# Fitting a nanobody to a winged helix-turn-helix protein

This site mixes positive charges and polar groups with aromatic and aliphatic side chains on a mostly helical surface. A binder must cover the greasy parts while compensating polar groups for the water they lose. The target is a winged helix-turn-helix transcriptional regulator from Thermoprotei.

Target sequence: MTNIHVIPTVNISKKSYQTKFNMPRRQTDKVFERKEQIIEFLKKYGELTTSRLIQLTGLSHSQIFYVLKLLEKENIIKEVKRGKIAYWKLVEAKEA

Starting nanobody: EVQLVESGGGLVQAGGSLRLSCVASGITDDSEIMAWYRQPPGNERDWVATISDDGTMYADSVKGRFTVSRDNAKNTLYLQMNSLEPEDTATYYCWDFNDDIWGQGTLVTVSS

Every structure and binding outcome here is computed, and none is measured. Numbering is sequential along each chain, not by an antibody scheme. All changes are in the binder, and each candidate is built from and compared with the current lead, initially the starting nanobody.

## 1. S31G/D53V/F97V

In the binder, S31 (CDR1) grazes target Q27, and D53 (CDR2) has no steady partner. F97 (CDR3) packs against target V31, Q63, Y66 and V67, with a backbone hydrogen bond to Q63. Is this candidate predicted to bind more strongly?

Result: No, it appears to bind far more weakly, with no reliable pose. Valine may be too small to replace the ring.

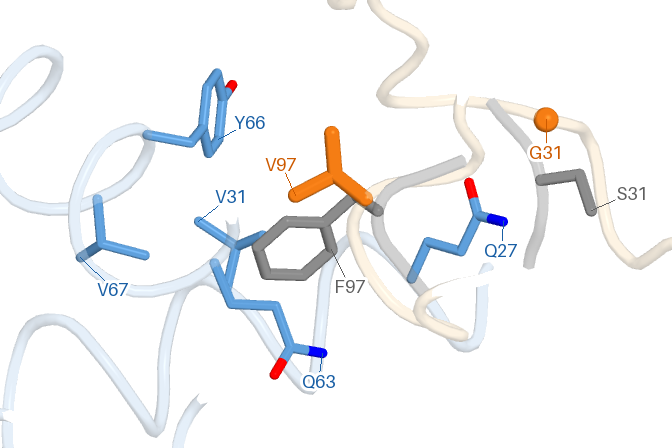
F97V and S31G (old side chains gray, new orange) beside target Q27, V31, Q63, Y66 and V67 (blue). In every panel, a dashed line is a polar contact in that particular model; a bond that most other predictions lack is treated as absent in the text.

## 2. E32D/D53S/F97N

Binder E32 (CDR1) rests on target Q27, D53 is free, and F97 covers the patch around target Y66. Is a colleague right to expect poorer binding?

Result: Yes, predicted binding is far poorer. D32 adds a backbone hydrogen bond to target Q27, and S53 brushes target T28. N97 keeps the backbone bond but loses the ring's packing, the likely cost.

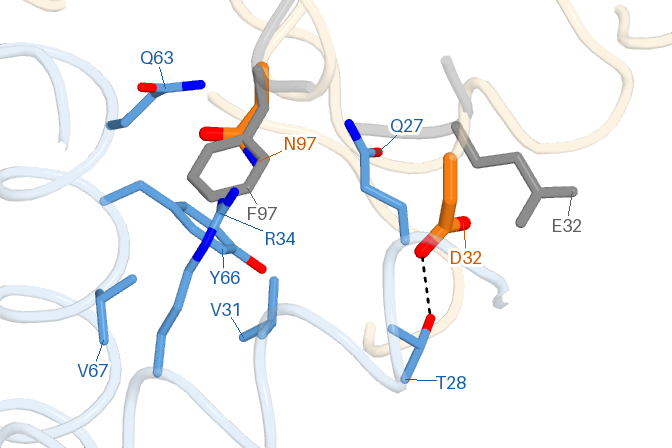
F97N and E32D with target Q27, V31, Q63 and Y66.

## 3. E32Q/T50I/M57Y

Binder E32 touches target Q27. In CDR2, T50 meets target Y66, while M57 lies against Y66, K69 and K73. Do these changes tend to improve or spoil predicted binding?

Result: They tend to spoil it. Q32 shifts to target R26, I50 still meets Y66, and binder I33 stops packing on Q27. Y57 hydrogen-bonds to target K73 but leaves Y66, which flexible methionine may reach more easily.

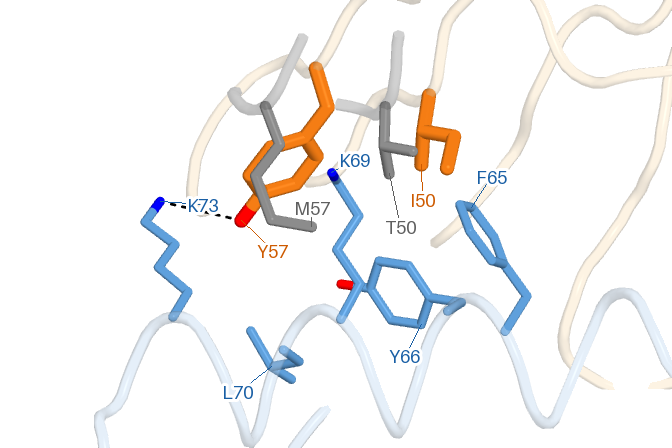
M57Y and T50I with target Y66, K69 and K73.

## 4. E32S/F97H

Binder E32 leans on target Q27, and F97 spans target V31, Q63, Y66 and V67. What do these changes do to the modelled strength of the complex?

Result: They weaken it. S32 only skims target R25, though binder I33 gains target V31. H97 hydrogen-bonds to target R34 but loses V31 and V67, suggesting that a smaller, more polar ring suits these valines less.

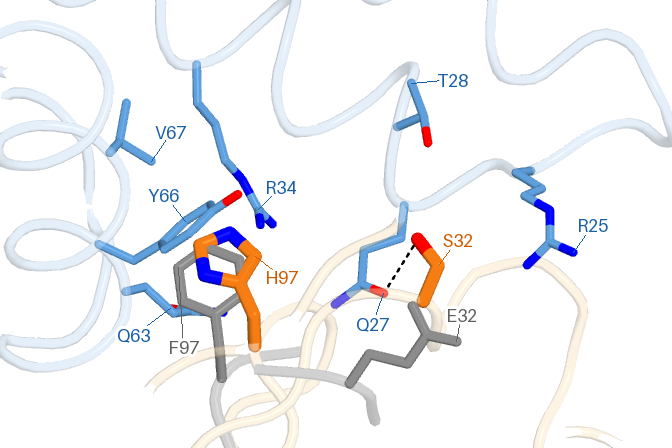
F97H and E32S with target R25, R34, Q63 and Y66.

## 5. E32T/F97Y

Again, binder E32 contacts target Q27, and F97 covers the patch around target Y66. Does predicted affinity improve?

Result: Yes, and this becomes the current lead. T32 makes a backbone hydrogen bond to target Q27, while Y97 preserves all of phenylalanine's contacts. Keeping a six-membered ring probably matters, but neither change can be credited alone.

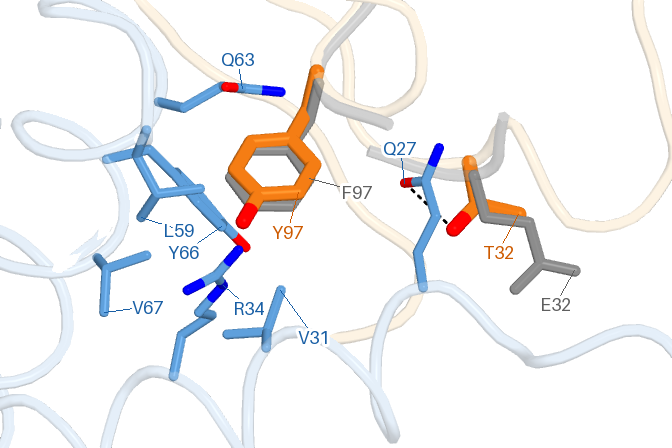
F97Y and E32T with target Q27, V31, Y66 and V67.

## 6. D30Y/I33K/T56S

In CDR1, D30 hydrogen-bonds to the backbone of target R26, and I33 packs against target Q27 and Y66, its backbone bonding to Q27. T56 (CDR2) grazes target K73. Is this candidate predicted to bind more strongly?

Result: No, it appears far weaker and has no dependable pose. Burying lysine's charge in isoleucine's place could be costly.

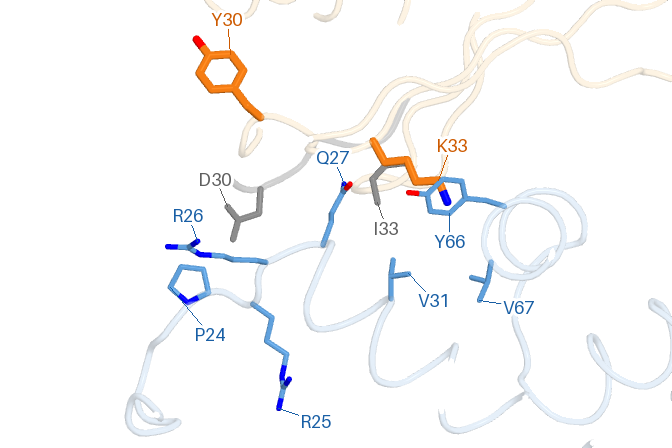
I33K and D30Y, overlaid on the earlier pose, with target R26, Q27 and Y66.

## 7. S31T/S52Y/D96S

Binder S31 and D96 (CDR3) lightly touch target Q27, and S52 (CDR2) brushes target Y66. A colleague expects poorer binding; do the predictions agree?

Result: Yes, by a wide margin. Y52 reaches target L70, while T31 and S96 have no steady contacts. These small shifts do not explain so large a drop.

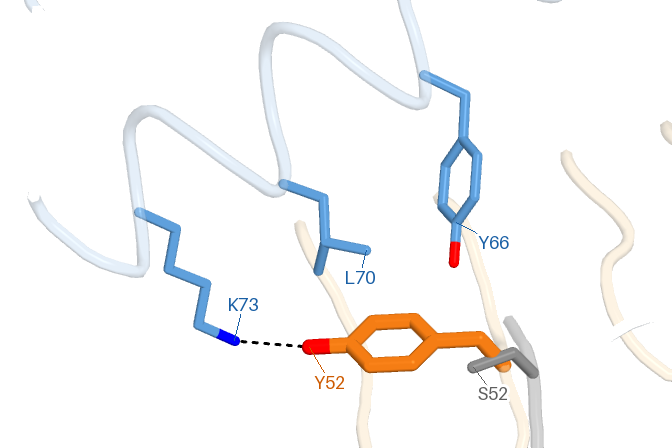
S52Y with target Y66, L70 and K73.

## 8. D30S/M57R/N98D

Binder D30 holds target R26, and M57 lies along target Y66, L70 and K73. N98 (CDR3) touches target Q27 and hydrogen-bonds to K30. Do these changes improve or spoil predicted binding?

Result: They spoil it badly. R57 puts positive charge near target K73, probably causing repulsion. S30 and D98 lose their hydrogen bonds, as does the backbone of binder I33, and framework W47 leaves target K69.

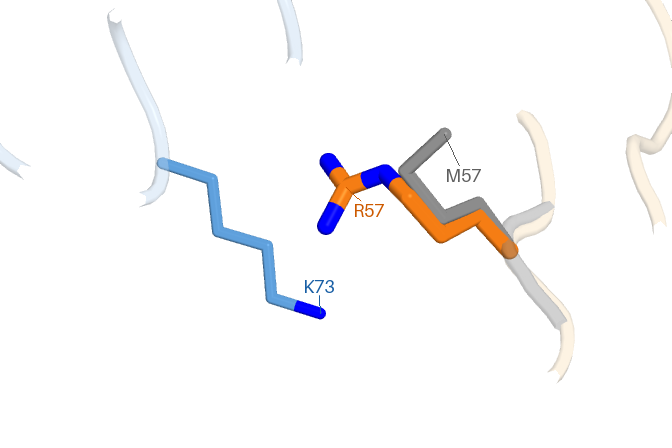
M57R near target K73, with the old binder overlaid on the new pose.

## 9. I33L/S52Y/D100E

Binder I33 sits against target Q27 and Y66, and S52 skims Y66. D100 (CDR3) hydrogen-bonds to target S60 and touches Q63. What happens to the predicted strength of the complex?

Result: It falls sharply, and no credible pose emerges. Tyrosine may crowd the interface, or the two conservative changes may upset a close fit.

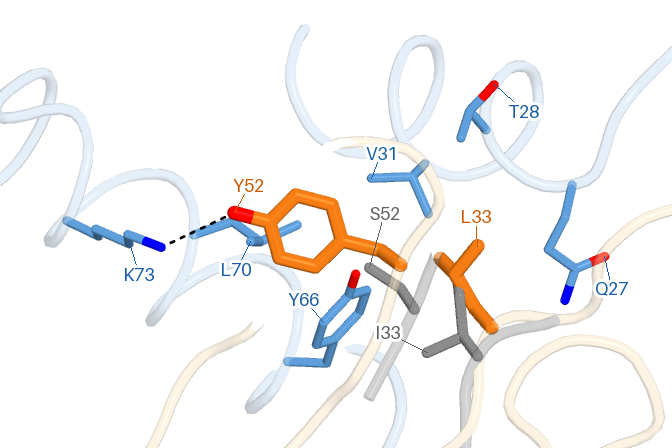
I33L and S52Y with target Q27, T28 and Y66.

## 10. S31N/T32V

Binder S31 grazes target Q27, to which T32 makes a backbone hydrogen bond. Does predicted affinity improve?

Result: No, it holds about steady, and the current lead stays. N31 packs against target R26, while V32 only brushes Q27. The gain and loss may cancel.

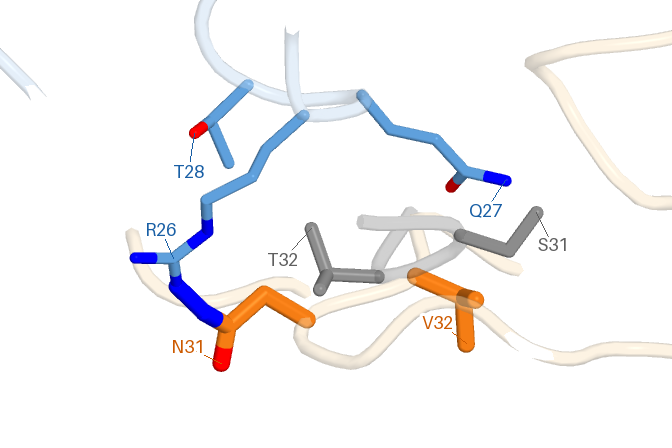
S31N and T32V with target R26, Q27 and T28, the old binder overlaid on the new pose.

## 11. S31D/T50A/G55D

Binder S31 skims target Q27, T50 meets target Y66, and G55 (CDR2) has no steady partner. Is this candidate predicted to bind more strongly?

Result: Yes, it appears stronger and becomes the current lead. D31 forms a salt bridge with target R26 and hydrogen-bonds to the Q27 and T28 backbone and the T28 side chain. D55 pairs with target K73 and touches L70. A50 keeps Y66, and binder I33 loses its backbone bond. Both new carboxylates complement positive charges, a plausible source of the gain.

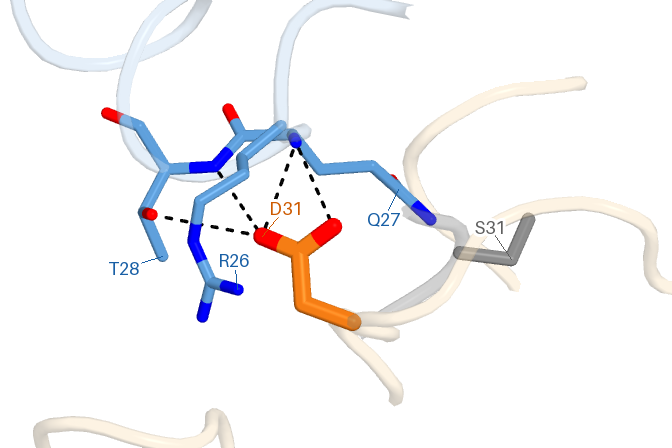
S31D with target R26, Q27 and T28, the old binder overlaid on the new pose.

## 12. D29Q/D31N/S52R

Binder D29 (CDR1) hydrogen-bonds to target Q27, D31 grips target R26, Q27 and T28, and S52 grazes target T28 and Y66. Is a colleague right to expect weaker binding?

Result: Yes, predicted binding is much weaker. Q29 loses contact, N31 merely brushes target R26, and R52 makes only glancing contacts. Binder D53 also loses a salt bridge to R26. Removing acids while adding arginine probably suits this basic surface poorly.

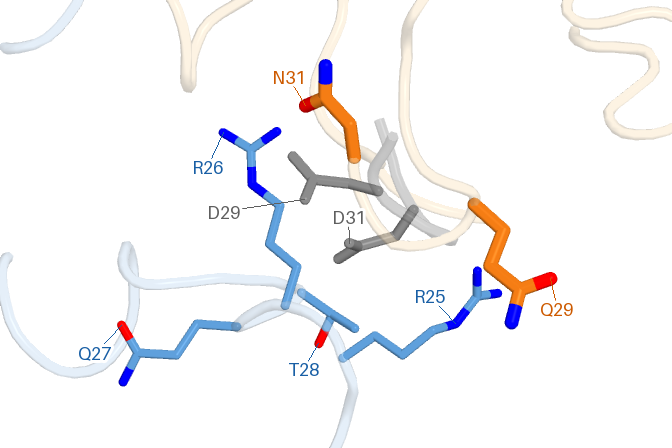
D31N and D29Q with target R26, Q27 and T28.

## 13. S52Y/W95L

Binder S52 lightly touches target T28 and Y66, while W95 (CDR3) packs against target S62, Q63 and Y66. Do these changes improve or spoil predicted binding?

Result: They spoil it severely, leaving no trustworthy pose. Leucine offers less surface than tryptophan, but S52Y has accompanied a steep drop each time, so either could be responsible.

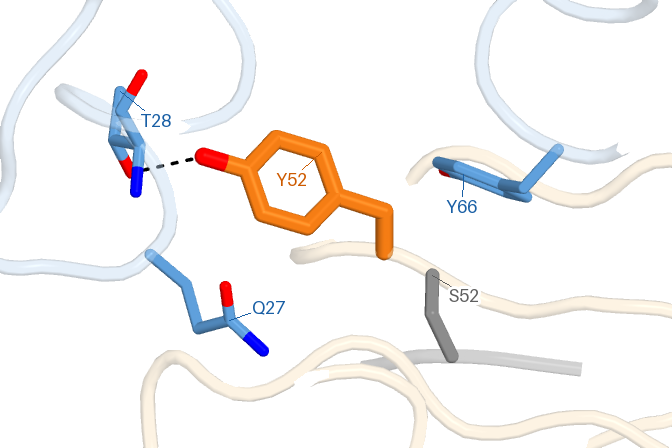
S52Y with target Q27, T28 and Y66.

## 14. Y97F/N98D

Binder Y97 covers target V31, Q63, Y66 and V67. N98 touches target Q27 and bonds to it through the backbone. What do these changes do to the modelled complex?

Result: They weaken it. F97 keeps the same contacts, and D98 gains a salt bridge to target K30. However, binder D31 loses its hydrogen bonds to target Q27 and T28, which may outweigh that gain.

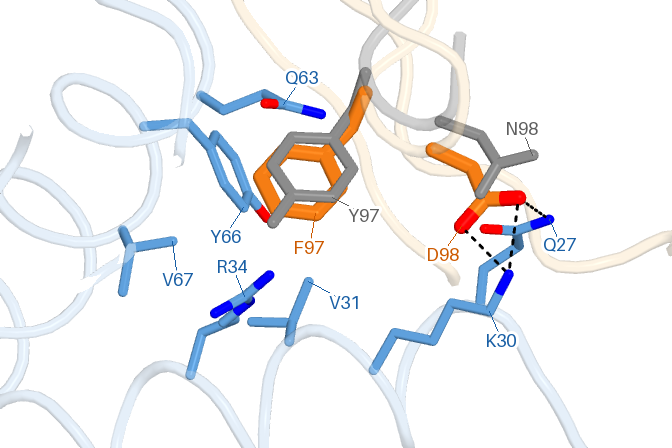
Y97F and N98D with target Q27, K30, V31 and Y66.

## 15. D31Y/Y97V

Binder D31 engages target R26, Q27 and T28, and Y97 occupies the patch around target Y66. Does predicted affinity improve?

Result: No, it drops steeply, with no reliable pose. Losing both the carboxylate and the ring at 97 probably removes the main anchors.

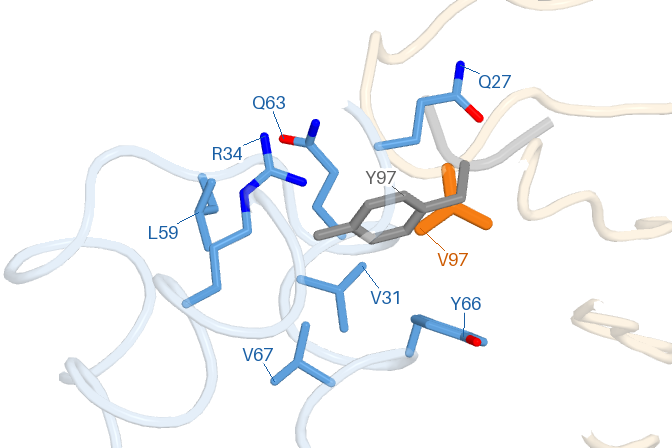
Y97V with target V31, Q63, Y66 and V67.

## 16. T28I/A50T/S52Q

Binder T28 (CDR1) has no steady partner, A50 meets target Y66, and S52 skims target T28 and Y66. Is this candidate predicted to bind more strongly?

Result: Yes, and it becomes the current lead. I28 remains free, the restored T50 meets Y66, and Q52 packs against target T28. Binder D30 gains a salt bridge to target R26 and I33 regains its backbone bond, while D53 and D55 lose their salt bridges. Glutamine may fit where tyrosine and arginine seem not to, though its effect is not isolated.

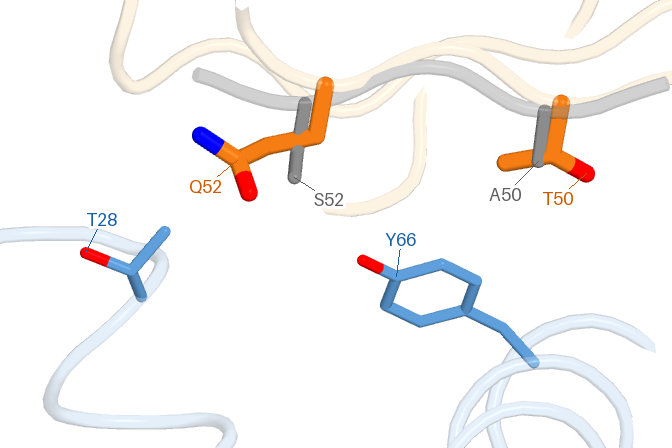
S52Q and A50T with target T28 and Y66.

## 17. D31S/I33D/Y97S

Binder D31 holds target R26, Q27 and T28, while I33 and Y97 both pack against target Y66. A colleague expects poorer binding; do the predictions agree?

Result: Yes, it appears far poorer, without a dependable pose. The serines probably sacrifice charge pairing and packing, while D33 puts charge in a hydrophobic position.

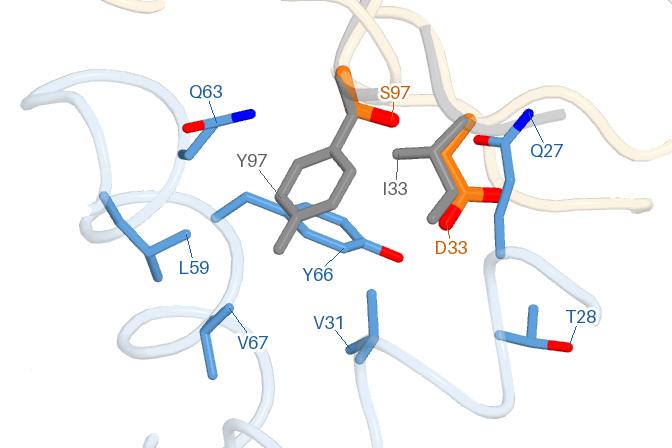
Y97S and I33D, overlaid on the earlier pose, with target Q27, V31 and Y66.

## 18. I33V/Y97K

Binder I33 contacts target Q27 and Y66, and Y97 spans target V31, Q63, Y66 and V67. Do these changes improve or spoil predicted binding?

Result: They spoil it greatly, and no credible pose emerges. Valine likely fills less space, and lysine trades a flat ring for positive charge near target R34.

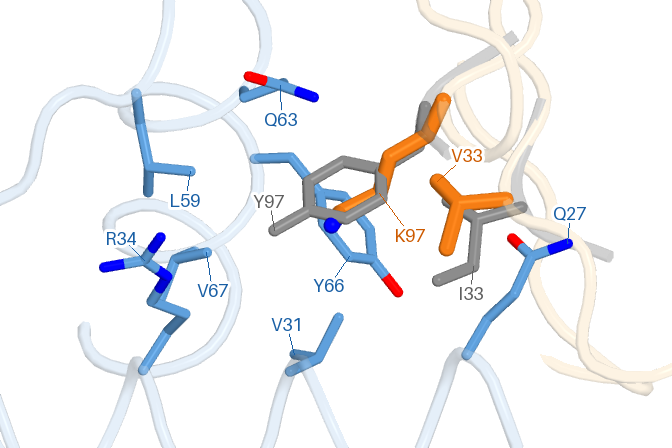
Y97K and I33V, overlaid on the earlier pose, with target V31, R34, Y66 and V67.

## What this target wants

Candidate 16 is the best design, predicted to bind far better than the start, with a confidently modelled interface. It carries T28I/S31D/E32T/S52Q/G55D/F97Y.

Final sequence: EVQLVESGGGLVQAGGSLRLSCVASGIIDDDTIMAWYRQPPGNERDWVATIQDDDTMYADSVKGRFTVSRDNAKNTLYLQMNSLEPEDTATYYCWDYNDDIWGQGTLVTVSS

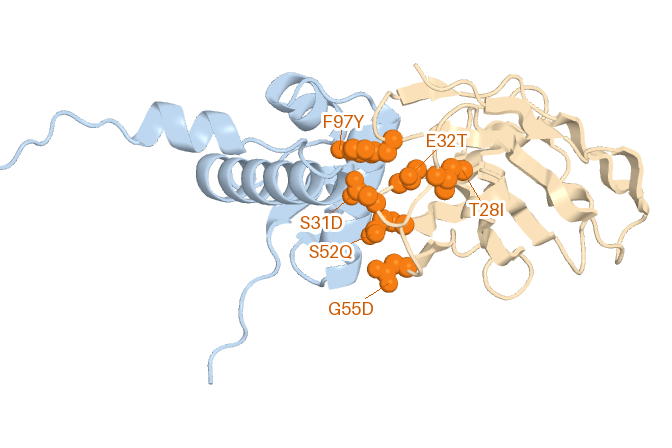
The final complex, with the target pale blue, the binder pale orange and changed side chains as orange spheres.

The predictions favor a six-membered aromatic ring at binder position 97, tyrosine in the best design, over target V31, Q63, Y66 and V67. They also favor aspartates at 30 and 31 facing target R26, with D31 hydrogen-bonding to Q27 and T28.

Around these anchors, binder I33, T50 and M57 supply nonpolar packing against target Y66, and Q52 meets target T28. Binder N98 rests on target Q27, and W95 and D100 cover the stretch from target S60 to Q63. Framework W47 contacts target F65 and K69, and W102 contacts S62.

The predictions disfavor non-aromatic residues at 97, replacing I33, tyrosine at 52, aspartate at 98, and added positive charge near the target's lysines and arginines. Because every candidate combines changes, these preferences are inferred from recurring patterns.